The binder covers a long stretch of the CI-like repressor. At one end lie the target's polar N-terminal segment and a nearby patch of leucine and isoleucine. From there the surface runs across a phenylalanine-bearing loop to the hydrophobic face of the C-terminal helix.

Target sequence: MVDKEKHVLIGQRIKKLRELKNIEQSELAEMLGYKSQSTISKWESGVNLPTGKKLIALAKIFNTSTNDILGIEKPVKEEYTTSDLRKMAENAKTFDGKPLNEKDIEAIQNIIEIYLKGRL

The binder is a 94-residue minibinder, two long helices joined by a loop, and it starts as: SKREERRLKRKARRLVRKLMRTVRKYFTVVRQYQAALALRKIIIEEGNDEEQLRAVEKELRELAAEGRELADEIRALIAQIEETLAQIEAVQNQ

Here is the predicted structure of the unmutated complex.
């Protein structure tokens, strides 16, 4: 039988973060659109892992990062500015979708700058 | 001509607000994709559970498709905004 140590540690983090917010399993389930706490219980025990979408939702509820939930050492916050768009696009290079290219990013930055300067 | 300029600027502002919302959604999908990649790595390292791997790879494909759709929408909005801006400049130069 495979030892799922990281699954258990991730589940323990989810439980800890939920308890710090004084949220019951049933309340967290409701916030995430589940009808019962069973999905939350399975995450917290390490039986199941949340999806990427649910990790993002949990991070928002707990006011933290997905890396914090997963136990990965990385920056805690990201701020959204026009310079951040280029940084975010570069970080999306492993995105198997159709990433925005440099021309797209430059156009977005120029357009947003015009808008923010009140020229529209 | 002043009336036309004001109308074009209202259109441009509306399109830019939609662009900003769509860009935010696109990068949310990117972050979800990156979180799913981290999950995939953990699943492989912890014994390569076939059911969990299939589920996370399905999520990755779905997020990639959503990202492609949003990127296409962003490009369309950029083109519309750039055309509208050119129209504003043309009216201002009359």
């Amino acid at each position: 039988m495979v030892d799922k140590e990281k699954h258990v540690l991730i589940g323990q983090r989810i439980k800890k973060l939920r308890e710090l917010k004084n949220i019951e399993q049933s309340e967290l389930a409701e916030m995430l659109g589940y009808k019962s706490q069973s999905t939350i219980s399975k995450w917290e025990s390490g039986v199941n892992l949340p999806t990427g979408k649910k990790l993002i939702a949990l991070a928002k509820i707990f006011n933290t990062s997905t890396n914090d939930i997963l136990g990965i050492e990385k920056p805690v916050k990201e701020e959204y500015t026009t310079s951040d768009l280029r940084k975010m696009a570069e970080n999306a290079k492993t995105f198997d979708g159709k990433p925005l290219n440099e021309k797209d990013i430059e156009a977005i930055q120029n357009i947003i700058e015009i808008y923010l300067k009140g020229r529209l | 001509s002043k009336r036309e300029e004001r109308r074009l600027k209202r259109k441009a502002r509306r399109l830019v607000r939609k662009l900003m919302r769509t860009v935010r959604k696109y990068f949310t999908v990117v972050r979800q994709y990156q979180a799913a990649l981290a999950l995939r790595k953990i699943i492989i390292e912890e014994g390569n559970d076939e059911e969990q791997l299939r589920a996370v790879e399905k999520e990755l494909r779905e997020l990639a498709a959503e990202g492609r759709e949003l990127a296409d929408e962003i490009r369309a909005l950029i083109a519309q905004i750039e055309e509208t801006l050119a129209q504003i400049e043309a009216v201002q130069n009359q």

Nothing here is measured: the structures are predicted, and each outcome comes from comparing computed interfaces. Every trial is built on the best design so far, the reference, and judged against it.

Trial 1 makes Q34K, and the predicted effect is neutral. This glutamine on the binder's first helix hydrogen-bonds to the backbone of target N91, whereas lysine only grazes target N91 and T94. The bond appears dispensable, and the starting design remains the reference.

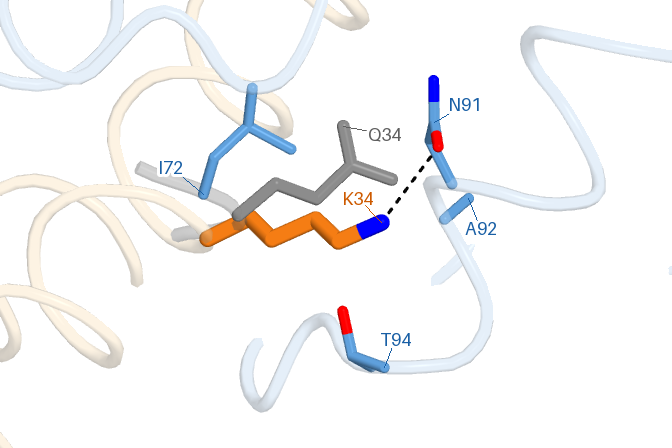
Q34K beside target I72, N91, A92 and T94, with the old side chain gray, the new one orange and the target's residues blue. Throughout, dashed lines are the polar contacts of just the one model drawn; the text follows the consensus of the predictions, so the two can differ.

In trial 2, I43T is predicted to be tolerated. Near the end of the first helix, isoleucine rests against target L49, which the smaller, more polar threonine hardly reaches. Binder Q52 also loses its hydrogen bond to target H7, at no evident cost. The change is not kept.

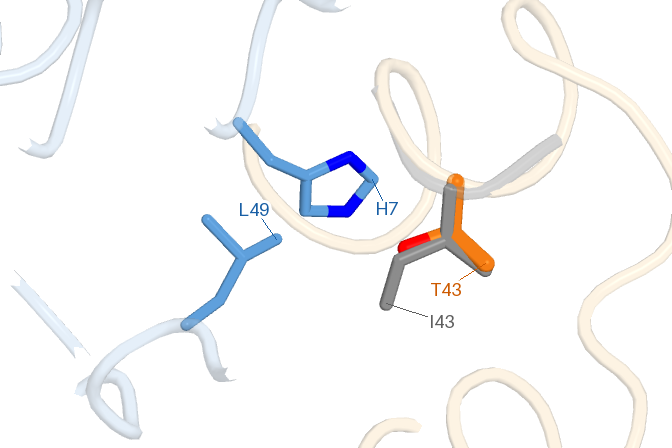
I43T with target H7 and L49.

Trial 3, I43W, leaves the modelled interaction about as strong as before. Tryptophan retains target L49 and extends to H7. Binder E46 gains hydrogen bonds to that histidine, while binder D49 loses its salt bridge to target K4. Gains and losses may cancel, and isoleucine stays.

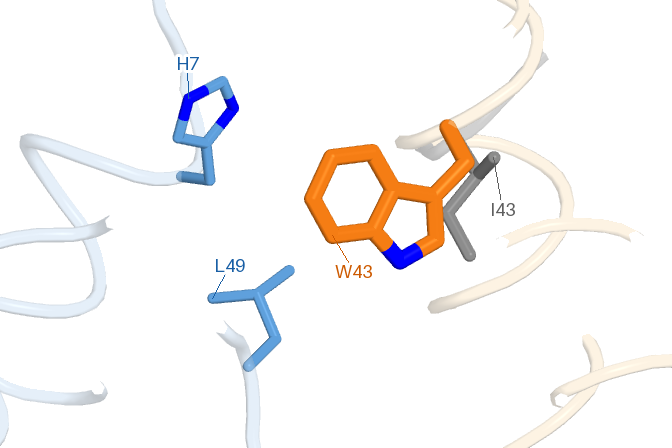
I43W with target H7 and L49.

With E46D in trial 4, the modelled interaction gets stronger. The glutamate, in the binder's loop, lies against target K4, K6 and H7 and hydrogen-bonds to the backbone of target E5 and K6. Aspartate preserves all this and adds bonds to both the backbone and side chain of target H7. The first turn of a helix exposes backbone NH groups, and the shorter acid probably caps them more neatly. This design becomes the reference.

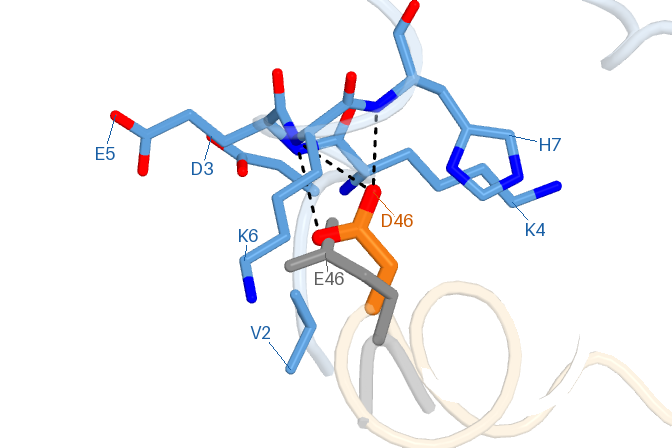
E46D beside the target's N-terminal segment, from V2 to H7.

R68Q, in trial 5, makes no appreciable predicted difference. On the second helix, arginine contacts target G97. Glutamine also reaches target K98 and hydrogen-bonds to its backbone. The added contacts bring no evident benefit, so the reference keeps arginine.

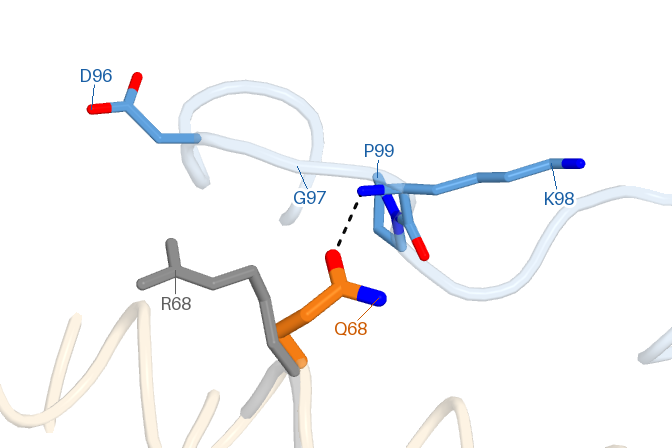
R68Q near target D96, G97, K98 and P99.

Trial 6 makes D49E, and the predicted effect is negative. Either acid at this loop position forms a salt bridge with target K4, so the direct contacts do not explain the result. Farther away, binder Q32 loses target G52, though other contacts appear. The longer side chain may suit the loop's geometry less well, and aspartate stays.

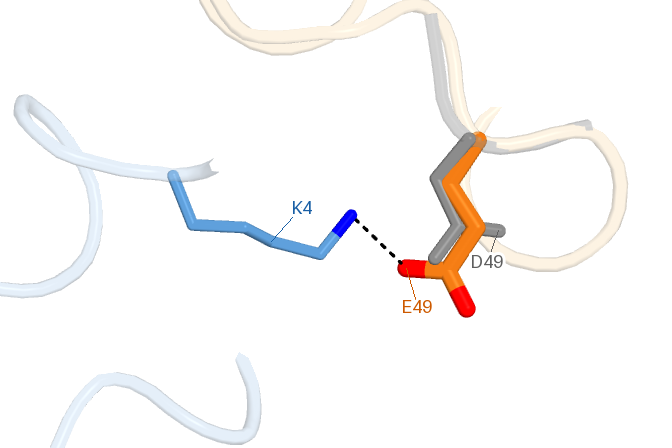
D49E with target K4.

In trial 7, D46K is predicted to be damaging. Lysine finds a salt bridge with target E5 and still touches H7, but the aspartate's hydrogen bonds disappear, as does the bridge from binder D49 to target K4. Lysine's charged amine cannot accept bonds from backbone NH groups, so the result fits the capping interpretation. The change is dropped.

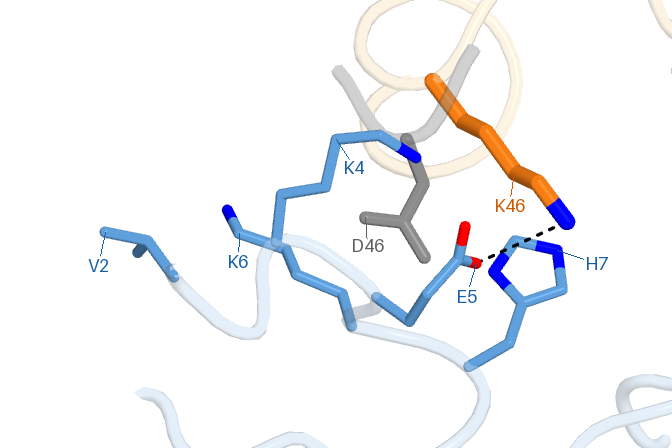
D46K among target V2, K4, E5, K6 and H7.

Trial 8 makes L39V, and the predicted effect is positive. Leucine on the first helix contacts target L49, T51 and L55, while valine keeps just the leucines. Around it, binder I42 takes over from I43 against target L49, and binder Q52 bonds to that residue's backbone. A smaller hydrophobic side chain may let these neighbours settle differently. The valine design is now the reference.

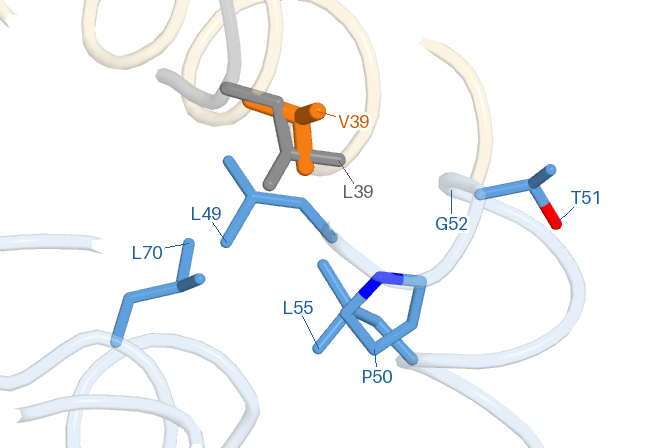
L39V against target L49, T51, L55 and their neighbours.

With A35N in trial 9, the modelled interaction gets weaker. Alanine, a turn before binder V39, sits against target G52 and L55. Asparagine finds no lasting partner and the binder moves, pulling its Q32 off target K53 and I56 and its V29 off target F95. Such a close approach to a glycine probably leaves no room for a larger, polar group. Alanine is retained.

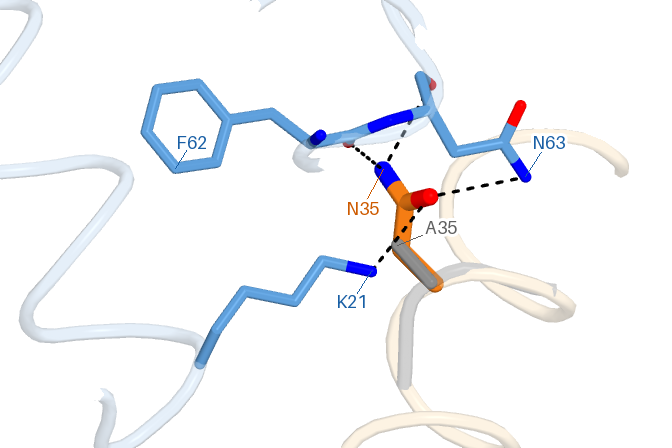
A35N, with the old binder laid onto the new pose, near target K21, F62 and N63.

D49P, in trial 10, is predicted to be damaging. Aspartate lies against target K4 and pairs with its charge, and proline does neither. Binder D46 also loses its bond to the backbone of target E5, perhaps because proline constrains the loop. Together with D49E, this suggests that both charge and geometry matter here, and the reference is unchanged.

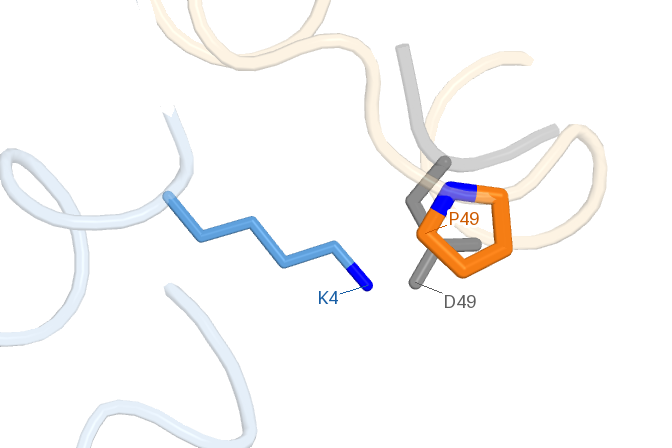
D49P with target K4.

Trial 11 makes R75Q, which is predicted to be tolerated. This second-helix arginine forms a salt bridge with target D104 and bonds to the backbone of target P99. Glutamine instead hydrogen-bonds to target K98 and D104, and binder D72 gains a bridge to that lysine. One polar network seems to substitute for another, and arginine stays.

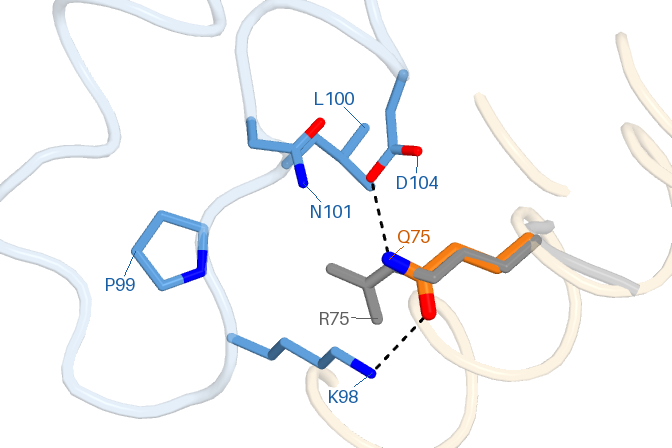
R75Q beside target K98, P99, L100, N101 and D104.

For I78V in trial 12, the predicted effect is negligible. Isoleucine meets A107, I108 and I111 on the target's C-terminal helix, whereas valine reaches only I111. The extra reach seems to contribute little, but trimming it gains nothing, so the change is not adopted.

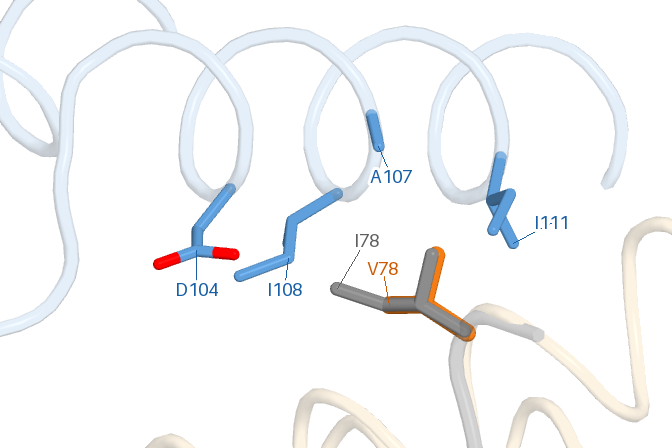
I78V facing target D104, A107, I108 and I111.

Trial 13, R17I, leaves the modelled interaction essentially level. Arginine on the first helix lies along target Y115, and the shorter isoleucine only brushes it. This contact looks peripheral, and the reference stands.

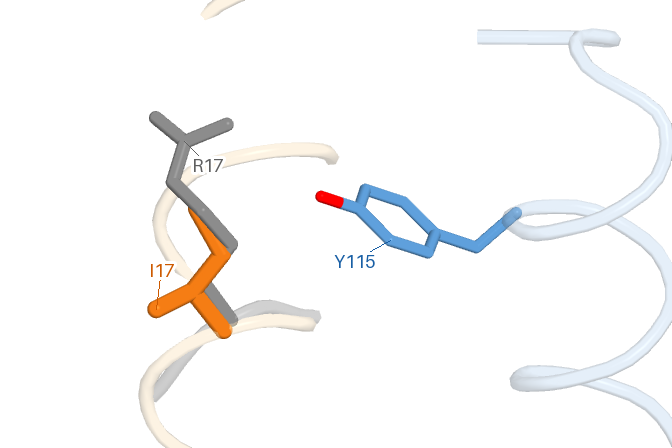
R17I with target Y115.

In trial 14, Q34N is predicted to be neutral. In the current reference, glutamine hydrogen-bonds to target T94 and the backbone of target N91. Asparagine makes the same bonds with a shorter side chain, which plausibly explains the tie. Glutamine stays.

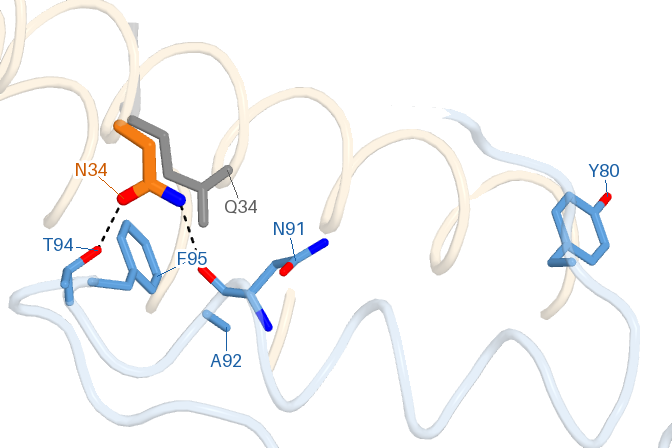
Q34N among target Y80, N91, A92, T94 and F95.

With V39Q in trial 15, the modelled interaction gets much weaker. Valine's contacts with target L49 and L55 vanish, and glutamine makes no consistent replacement. As with A35N, the binder is displaced, its Q32 leaving target K53 and I56 and its V29 leaving target F95. The likely cause is the cost of burying an amide against a hydrophobic patch. The change is discarded.

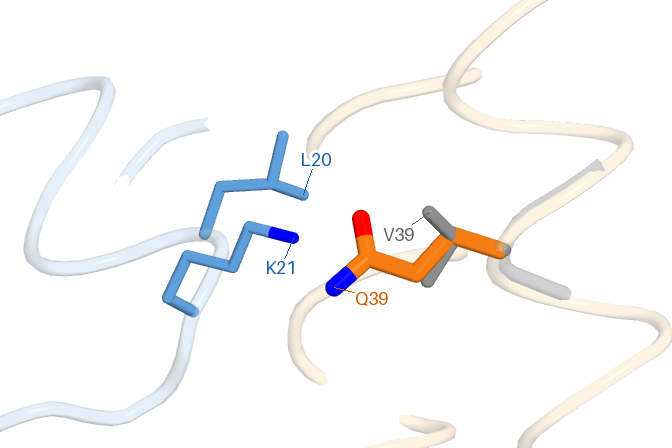
V39Q, with the old binder laid onto the new pose, near target L20 and K21.

Trial 16 combines R31A, V39L, G67T and R68A, and the set is predicted to be advantageous. Binder A31 settles against target I56, which arginine only skimmed, and the restored L39 regains target T51 alongside L49 and L55. On the second helix, T67 contacts target F95, which glycine scarcely reached, while binder Y26 and V29 let go of that ring. Binder A68 gives up the salt bridge that arginine makes with target D96 in this reference.

Closer nonpolar contact may outweigh the lost bridge, but no single change can take the credit. In particular, this does not show that leucine beats valine, since the isolated comparison went the other way. All four changes pass into the new reference.

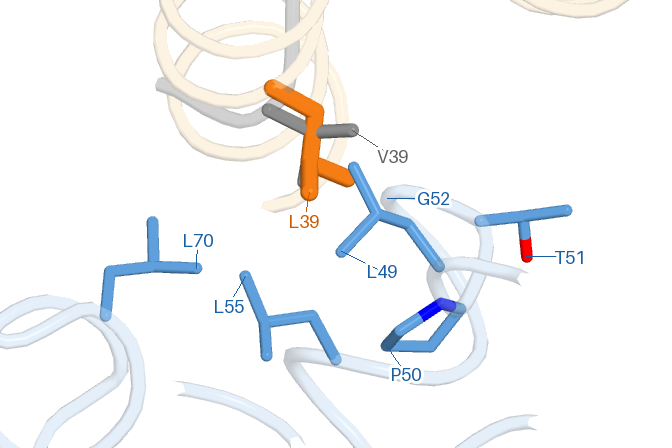
V39L against target L49, T51, L55 and their neighbours.

Trial 17 makes L19E, which is predicted to be tolerated. Leucine on the first helix touches target I111. Glutamate touches target I108 instead, and binder V30 loses target F95. The glutamate's methylenes may supply nonpolar contact while its charge stays in solvent. The reference keeps leucine.

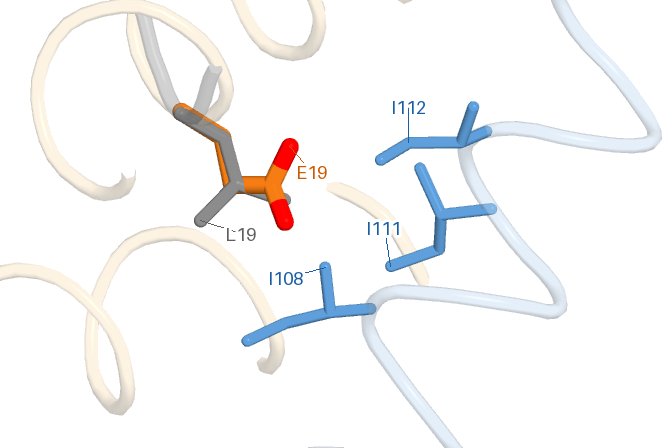
L19E beside target I108, I111 and I112.

The best design overall comes from trial 16. It differs from the start by R31A, E46D, G67T and R68A, and its confidently predicted interface ranks far above the starting one.

Final sequence: SKREERRLKRKARRLVRKLMRTVRKYFTVVAQYQAALALRKIIIEDGNDEEQLRAVEKELRELAAETAELADEIRALIAQIEETLAQIEAVQNQ

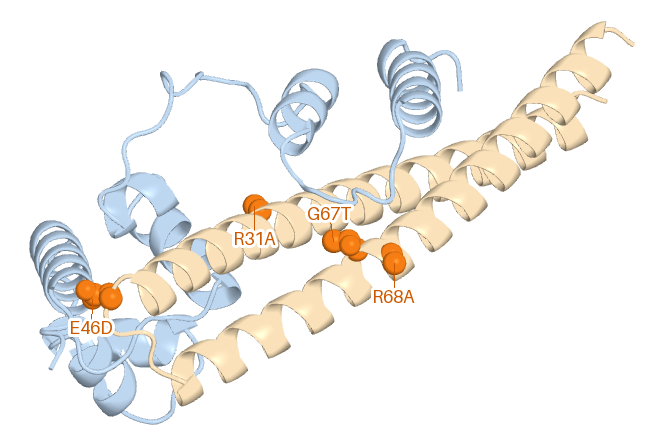
The whole final complex, with the target pale blue, the binder pale orange and the side chains that differ from the start as orange spheres.

Against this target, the predictions favor short acidic side chains in the binder's loop: aspartate at 46 to cap the target helix at E5 to H7, and aspartate at 49 to pair with target K4. On the first helix they favor a small residue at 35, close to target G52, and an aliphatic one at 39, valine or leucine, against target L49 and L55. Alanines at 31 and 68 and threonine at 67 are supported only as a group, together with L39.

Binder V16, M20, V23, Y26, F27, V30 and I74 spread hydrophobic contact over the target's C-terminal region, though no trial tests them. Binder positions 17, 19, 34, 43, 68, 75 and 78 accept the single changes tried with little predicted effect. What the predictions disfavor is lengthening either loop aspartate, placing lysine at 46 or proline at 49, and putting a polar amide at 35 or, above all, at 39, where the modelled binder is displaced and the predicted loss is greatest.